Biochemist: The target is a transglycosylase SLT domain-containing protein from the Parcubacteria group, possibly just one domain of it. Its sequence is: MSFAASIALAVSLALSGQTAAAAPQITVVTMPAAQTVEEYVRDYFADTPIMIEVARCESHFKQFDKDGSVHRGVVNDQDVGVMQVNEHYHLAVADKLGLDLYSIQGNLAYAKYLYEKEGTQPWSSSSPCWKKSSVYKKELALSK

The starting design is a 71-residue minibinder: MELDITPDSSVEEVIATIKSKYPDAIILEDEDEETGDTNLYVEIPEEGATLHFRKHKALGIRLDAEIIKSR

This is the structural model for those sequences.
Amino acid sequence: MSFAASIALAVSLALSGQTAAAAPQITVVTMPAAQTVEEYVRDYFADTPIMIEVARCESHFKQFDKDGSVHRGVVNDQDVGVMQVNEHYHLAVADKLGLDLYSIQGNLAYAKYLYEKEGTQPWSSSSPCWKKSSVYKKELALSK
Amino acid sequence: MELDITPDSSVEEVIATIKSKYPDAIILEDEDEETGDTNLYVEIPEEGATLHFRKHKALGIRLDAEIIKSR
């Protein structure tokens, strides 16, 4: 029995070959094989939306430059990756934690580690940008 | 590290080939606003490597950069 044309993305199973009680195979959008940096960051910080604003303000969601090298800050080239983690200050701790600051996964994981300990304070230099956001204003109102 | 990718490969084929060999790879995709080319930045943790593939409109898929790190 054919299952469900309800999932029509190049999946050819639905109307042509299925019989009785085959469970539908539903592709969940939250597990795509490739993502933009912004999509990856939004998924990673879905529960911590202020950190999405920090990423936007710090790097405009850039992890790599066009030549494939890790993105570095214009003012301070020791700030690396999408969350602009300073390698001079943080590399030793990141290494001890097994986190690669130069990868998106390690950059975000280390930033999450810092947020859990210090909130947004490590990114205070970009606070004029993310404090203007409706996310920040909503969180500030809720915390009073 | 050997991947069956040719200049004629589609972006989807590149992604599928990488995920087949490296299921834990992180593949970041963007579009170059000036050229319309597709960039794939592929992080392969088990190799300590980052690959940069570019799908050129005229030339097809090219590997523009490979960075191998010890960690």

Where does it sit?

Structural biologist: Its first strand pairs with the backbone of target Gln35, in a loop running from Ala33 to Thr36. The site also includes the target's helical residues Val37, Tyr40, Ile104 and Gln105, and a loop from Phe64 to Gly68. All structures here are predictions, and the binding outcomes are computed from them, not measured.

Biochemist: Each trial is compared with the best design so far, the template. What does I26V do?

Structural biologist: Binder Ile26, on the first strand, lies against target Tyr40 and Gln105. Predicted binding is about the same, so the template stays. Valine keeps both contacts, suggesting that isoleucine's extra carbon is dispensable. The binder shifts, and its Glu43 gains hydrogen bonds to target Gln105 without evident benefit.

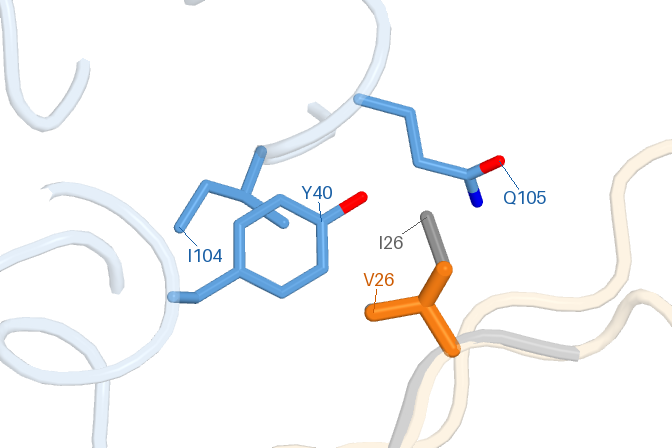
I26V beside target Tyr40, Ile104 and Gln105, with the old binder overlaid on the new pose, the old side chain gray, the new orange and target residues blue. Only one of the repeated predictions is pictured each time, with dashes for its possible hydrogen bonds; some don't hold up in repeat predictions, and the text doesn't count them.

Biochemist: What about E66K?

Structural biologist: Binder Glu66, on the fourth strand, has no steady contact with the target. The variant is a better predicted binder and becomes the template. Lysine hydrogen-bonds to the backbone of target Asp67, and in the adjusted pose binder Ile68 meets target Gly68. A positive side chain probably suits the neighborhood of that aspartate better than a negative one.

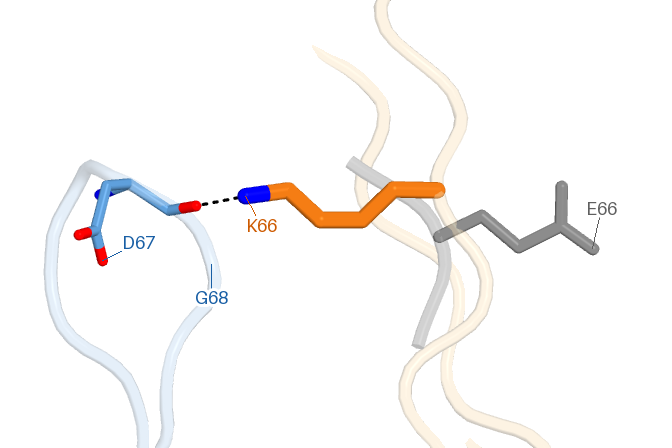
E66K with target Asp67 and Gly68.

Biochemist: How does Y41P fare?

Structural biologist: On the second strand, binder Tyr41 rests against target Phe64 and hydrogen-bonds to the backbone of Asp65. This change gives a poorer predicted binder. Proline still touches Phe64, but the hydrogen bond goes and the pose moves. Lacking both an aromatic ring and a backbone NH, it probably serves neither the interface nor the strand well.

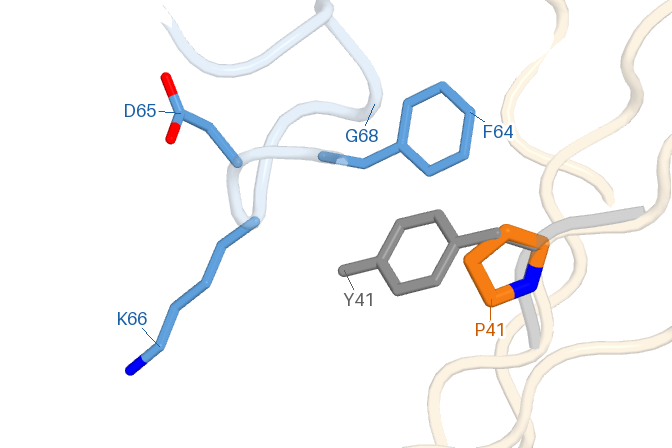
Y41P near target Phe64, Asp65, Lys66 and Gly68.

Biochemist: And Y41R, replacing the same tyrosine against target Phe64 and Asp65?

Structural biologist: That is a poorer predicted binder too, so tyrosine stays. Arginine touches Phe64 and hydrogen-bonds to the target backbone at Gly68 and Tyr102, but binder Thr50 loses Phe64 as the pose shifts. The new bonds apparently cannot replace the packing around an aromatic ring.

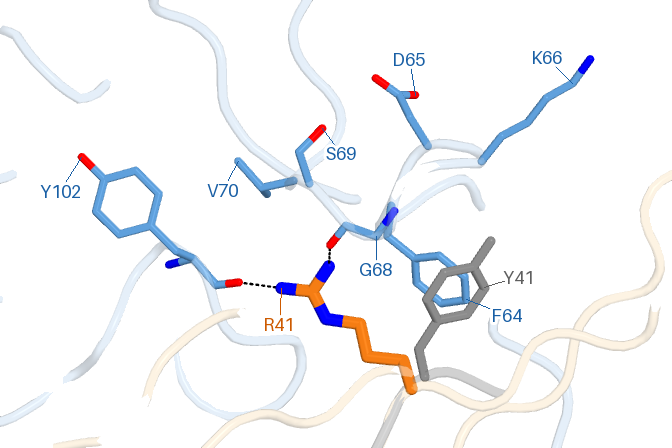
Y41R among target residues including Phe64, Gly68 and Tyr102.

Biochemist: What happens with K19N/Y41F?

Structural biologist: Binder Lys19, in the first helix, contacts target Ala33, while Tyr41 has its Phe64 and Asp65 contacts. The pair comes out about level and is not kept. Asparagine only grazes Ala33, and phenylalanine keeps Phe64 without the hydrogen bond. Set beside proline and arginine, this suggests that the ring matters more than the hydroxyl, though Y41F is not tested alone.

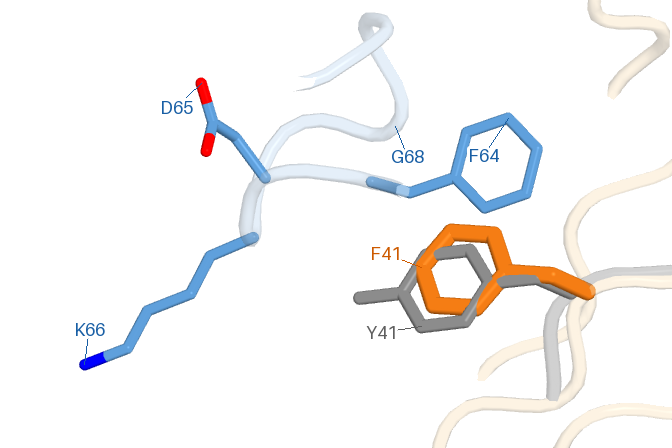
Y41F beside target Phe64, Asp65, Lys66 and Gly68.

Biochemist: What does E43H do?

Structural biologist: Binder Glu43, on the second strand, nestles against target Ser103 and Ile104 and hydrogen-bonds to the latter's backbone. Histidine makes a much poorer predicted binder and is dropped. The pose moves, and of those contacts only Ser103 remains. A carboxylate is a good acceptor for a backbone NH, and the ring probably cannot reproduce its geometry.

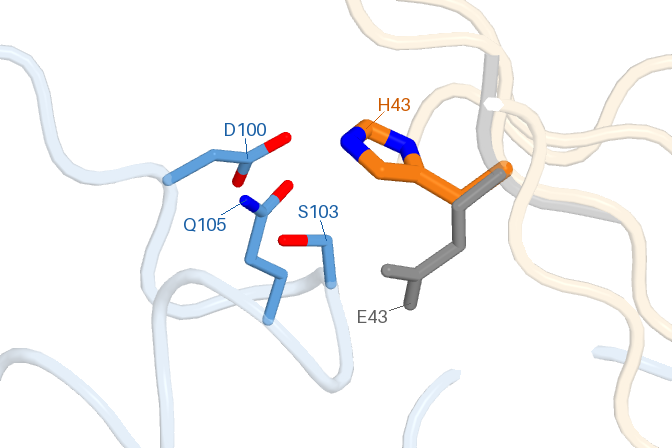
E43H near target Asp100, Ser103 and Gln105, with the old binder overlaid on the new pose.

Biochemist: How about I26Y, where the binder's isoleucine meets target Tyr40 and Gln105?

Structural biologist: The result is a far poorer predicted binder. Tyrosine keeps both neighbors and even hydrogen-bonds to Gln105, but the binder shifts, and its Lys19, Lys66 and Ile68 lose their contacts. Since the smaller valine is tolerated, the likely trouble is bulk that displaces the rest of the interface.

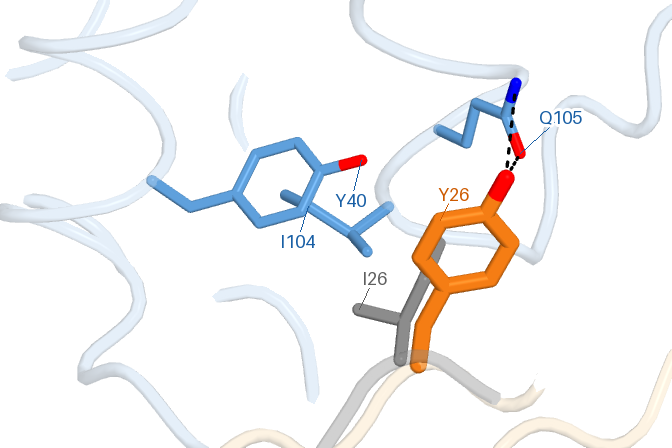
I26Y with target Tyr40, Ile104 and Gln105.

Biochemist: What comes of E29I?

Structural biologist: Binder Glu29, on the first strand, engages target Gln35 only through a hydrogen bond between backbones. With isoleucine the design is a better predicted binder, and E29I joins E66K in the template. The bond persists, and the residue now also packs against target Ala34, Gln35 and Thr36. Isoleucine favors strands and offers nonpolar surface, so it plausibly supports the pairing while covering this loop.

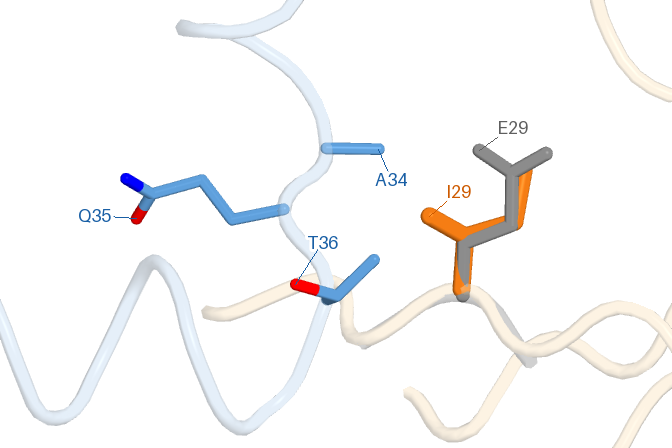
E29I beside target Ala34, Gln35 and Thr36, with the old binder overlaid on the new pose.

Biochemist: And I29F/A65E?

Structural biologist: Binder Ile29 covers those three loop residues, whereas Ala65, on the fourth strand, has no stable target partner. Together the changes yield a poorer predicted binder, and neither is kept. Phenylalanine retains the loop contacts and glutamate adds none, but the pose changes, detaching binder Lys66 and Ile68 from target Asp67 and Gly68. Either the larger ring or the added charge could be responsible.

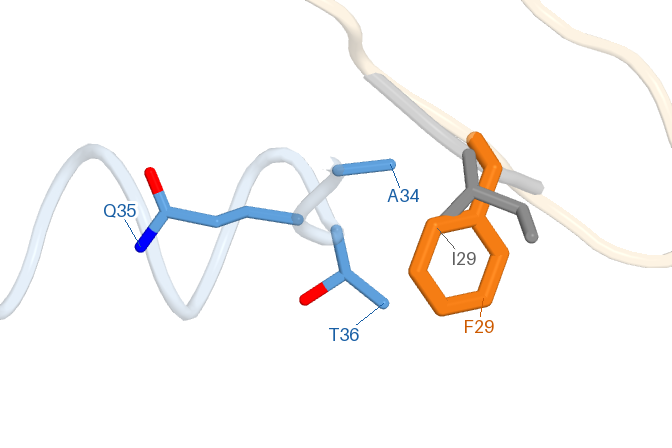
I29F with target Ala34, Gln35 and Thr36.

Biochemist: What does I26Y do now that the template carries Ile29?

Structural biologist: Binder Ile26 still sits against target Tyr40 and Gln105, and the change again produces a much poorer predicted binder. Tyrosine touches both, this time without the hydrogen bond, while binder Ile68 leaves target Gly68. That strengthens the inference that a large ring here disturbs the pose.

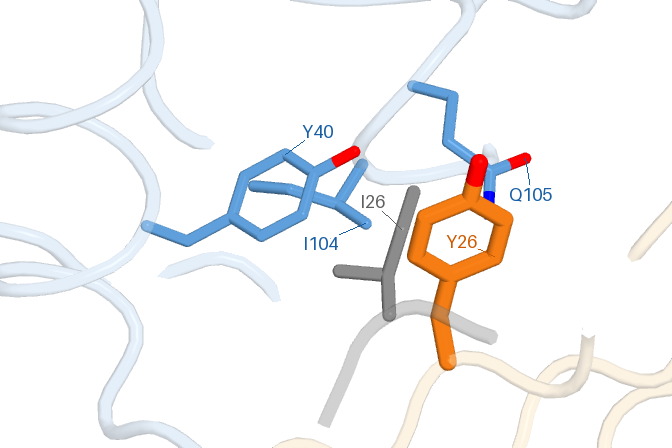
I26Y next to target Tyr40, Ile104 and Gln105.

Biochemist: What about L28S/K66V?

Structural biologist: Binder Leu28, on the first strand, fits among target Val37, Tyr40, Phe64 and Ile104, and binder Lys66 bonds to the backbone of target Asp67. This variant is a far poorer predicted binder. Its placement is too uncertain for contacts to be read. Small, polar serine would probably leave that hydrophobic cluster unfilled, but losing the lysine may also contribute.

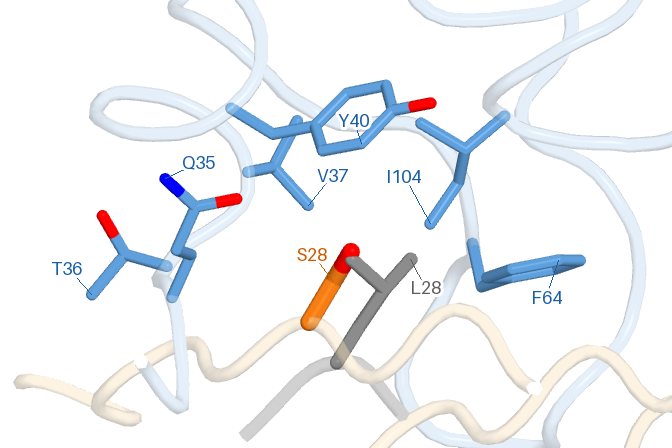
L28S with target residues including Val37, Tyr40, Phe64 and Ile104.

Biochemist: How does E2W/R54K compare?

Structural biologist: Binder Glu2 is a loop residue with no lasting target contact, and Arg54, on the third strand, hydrogen-bonds to the backbone of the target's Lys66. Predicted binding hardly changes, so the template stands. Tryptophan reaches target Ala10, outside the main site, while the new lysine only brushes target Lys66. A gain and a loss might cancel, or neither may matter much.

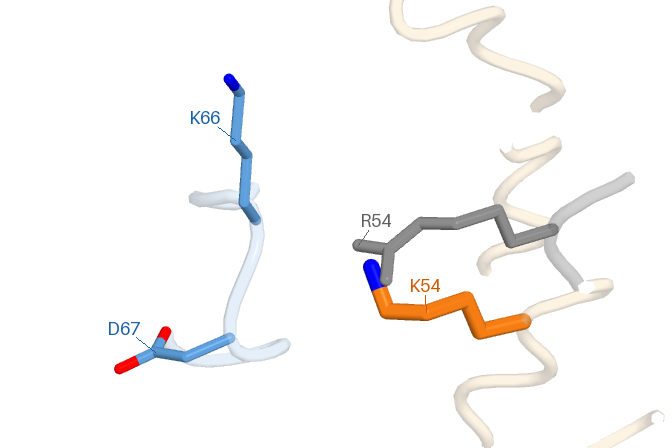
R54K near target Lys66 and Asp67.

Biochemist: And E34D?

Structural biologist: Binder Glu34, in a loop, makes only glancing contact with target Lys66. The variant is an equivalent predicted binder and is not adopted. Aspartate's contact is just as marginal, so shortening this side chain while keeping its charge seems to matter little.

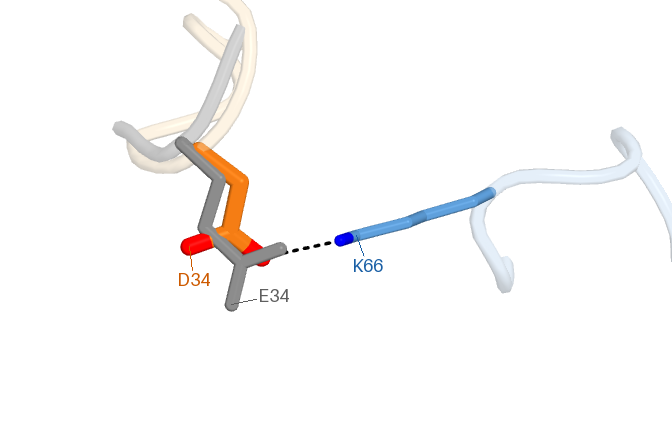
E34D beside target Lys66, with the old binder overlaid on the new pose.

Biochemist: What follows from I18V?

Structural biologist: Binder Ile18, in the first helix, has no regular contact with the target. The prediction is much the same, leaving the template as it is. Valine finds no partner either. The shifted pose lets binder Glu34 form a salt bridge with target Lys66, which apparently adds little.

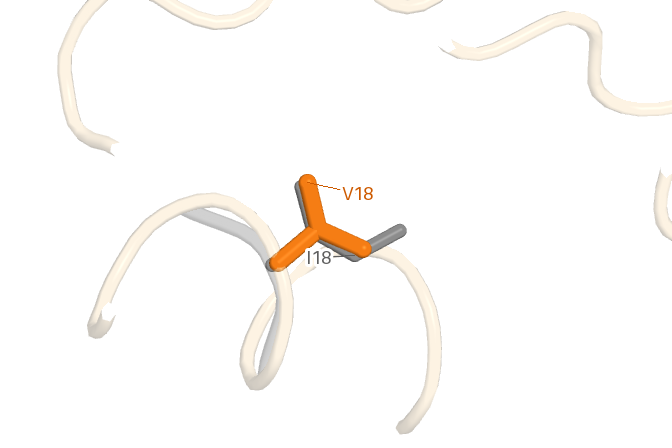
I18V, with no target residue close enough to be drawn.

Biochemist: What about L28M/D64I?

Structural biologist: Binder Leu28 contacts target Val37, Tyr40, Phe64 and Ile104, while Asp64, on the binder's fourth strand, has no steady partner. A poorer predicted binder results. Methionine keeps only Val37 and Ile104, and the new isoleucine scarcely reaches target Lys66 and Asp67. Binder Tyr41 and Lys66 lose their hydrogen bonds, and Ile68 its packing. Branched leucine probably fills the cluster better than flexible methionine, although this trial cannot separate the two changes.

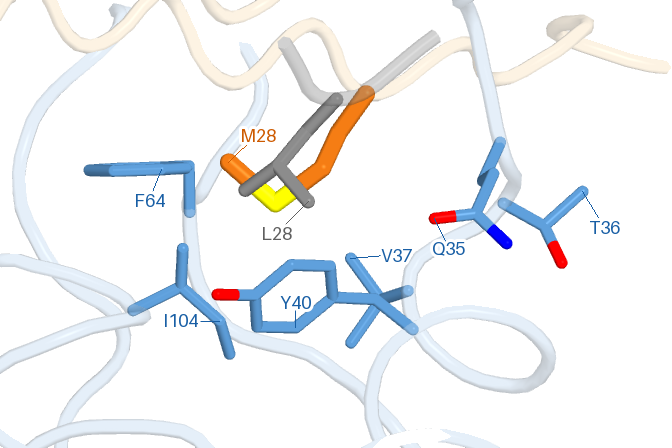
L28M among target residues including Val37, Tyr40, Phe64 and Ile104.

Biochemist: How does E2S/R54K turn out?

Structural biologist: As before, binder Glu2 has no steady partner and Arg54 bonds to the backbone of target Lys66. This is neither a better nor a poorer predicted binder, and the template holds. Serine picks up no contact, and lysine again gives up the bond. With two such pairs coming out level, that bond looks dispensable.

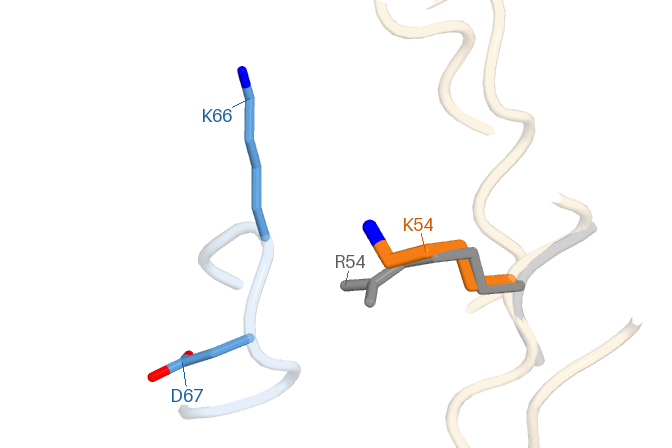
R54K with target Lys66 and Asp67.

Biochemist: And N39H/I61N?

Structural biologist: Binder Asn39, on the second strand, just skims target Lys66, and Ile61, in a binder loop, makes no consistent contact. The pair gives a better predicted binder, and both changes enter the template. Histidine packs against target Lys66, while Asn61 remains unengaged. As the pose adjusts, binder His52 gains target Asp67 and binder Arg54 loses its hydrogen bond. Closer packing along this target loop is a plausible reason, but neither change is tested alone.

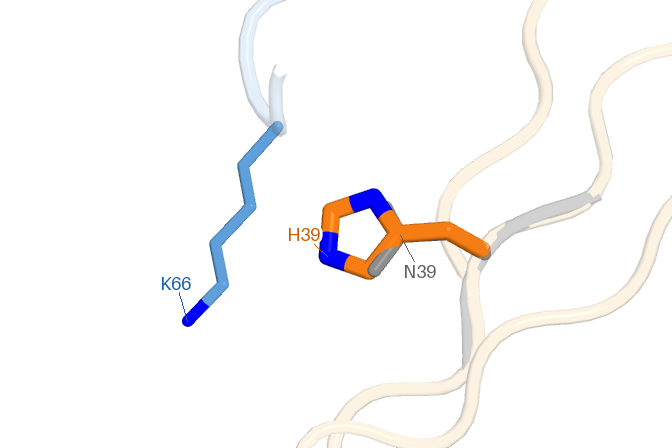
N39H beside target Lys66, with the old binder overlaid on the new pose.

Biochemist: What does I29A/E43N do?

Structural biologist: Binder Ile29 covers target Ala34 through Thr36, and binder Glu43 contacts target Ser103 and Ile104, bonding to the latter's backbone. The design becomes a much poorer predicted binder, so neither change stays. Alanine keeps only the backbone bond to Gln35, asparagine hardly reaches Ser103, and binder His52 loses target Asp67. Both side chains seem too short for these contacts, though their shares of the loss are unknown.

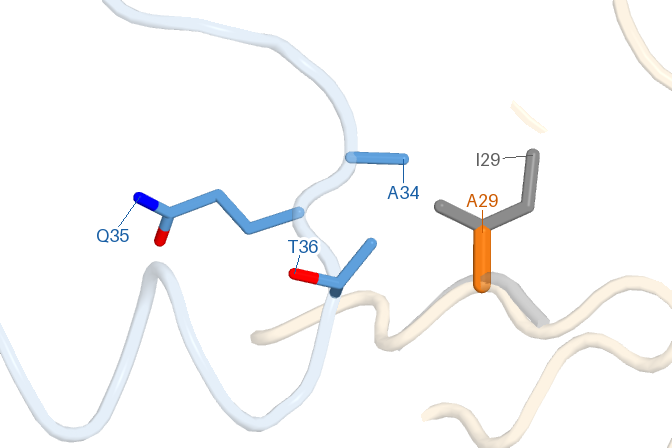
I29A with target Ala34, Gln35 and Thr36.

Biochemist: Which design ranks highest overall?

Structural biologist: The one carrying E29I/N39H/I61N/E66K, a far better predicted binder than the start, with a confidently modelled interface. Its sequence is: MELDITPDSSVEEVIATIKSKYPDAIILIDEDEETGDTHLYVEIPEEGATLHFRKHKALGNRLDAKIIKSR

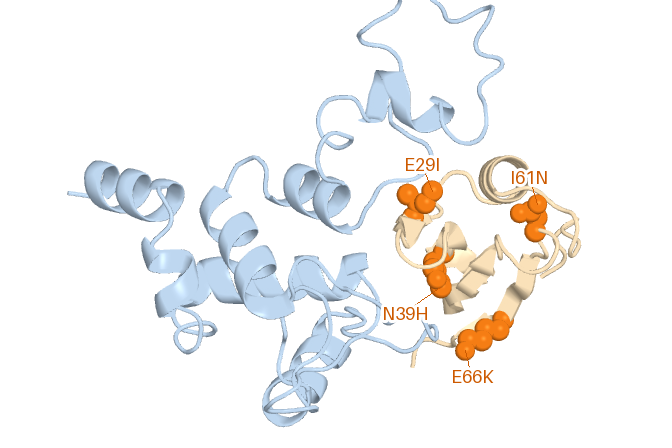
The whole final complex, with the target pale blue, the binder pale orange and side chains that differ from the start as orange spheres.

Biochemist: So what does this target want from a binder?

Structural biologist: The predictions favor a strand that pairs with target Gln35 through binder positions 27 and 29 and carries hydrophobic side chains of fitting size. That means isoleucine or valine at 26, leucine at 28 for the target's Val37, Tyr40, Phe64 and Ile104 cluster, and isoleucine at 29 over target Ala34 to Thr36. On the binder's other strands, they favor an aromatic ring at 41 against target Phe64, glutamate at 43 for the backbone of target Ile104, and lysine at 66 near target Asp67. Histidine at 39 against target Lys66 may help too, though it appears only alongside I61N.

They disfavor tyrosine at binder position 26, proline or arginine at 41 and histidine at 43. Paired changes also caution against replacing Leu28 or shortening residues 29 and 43. An extra hydrogen bond is not expected to help if it costs packing elsewhere in the interface.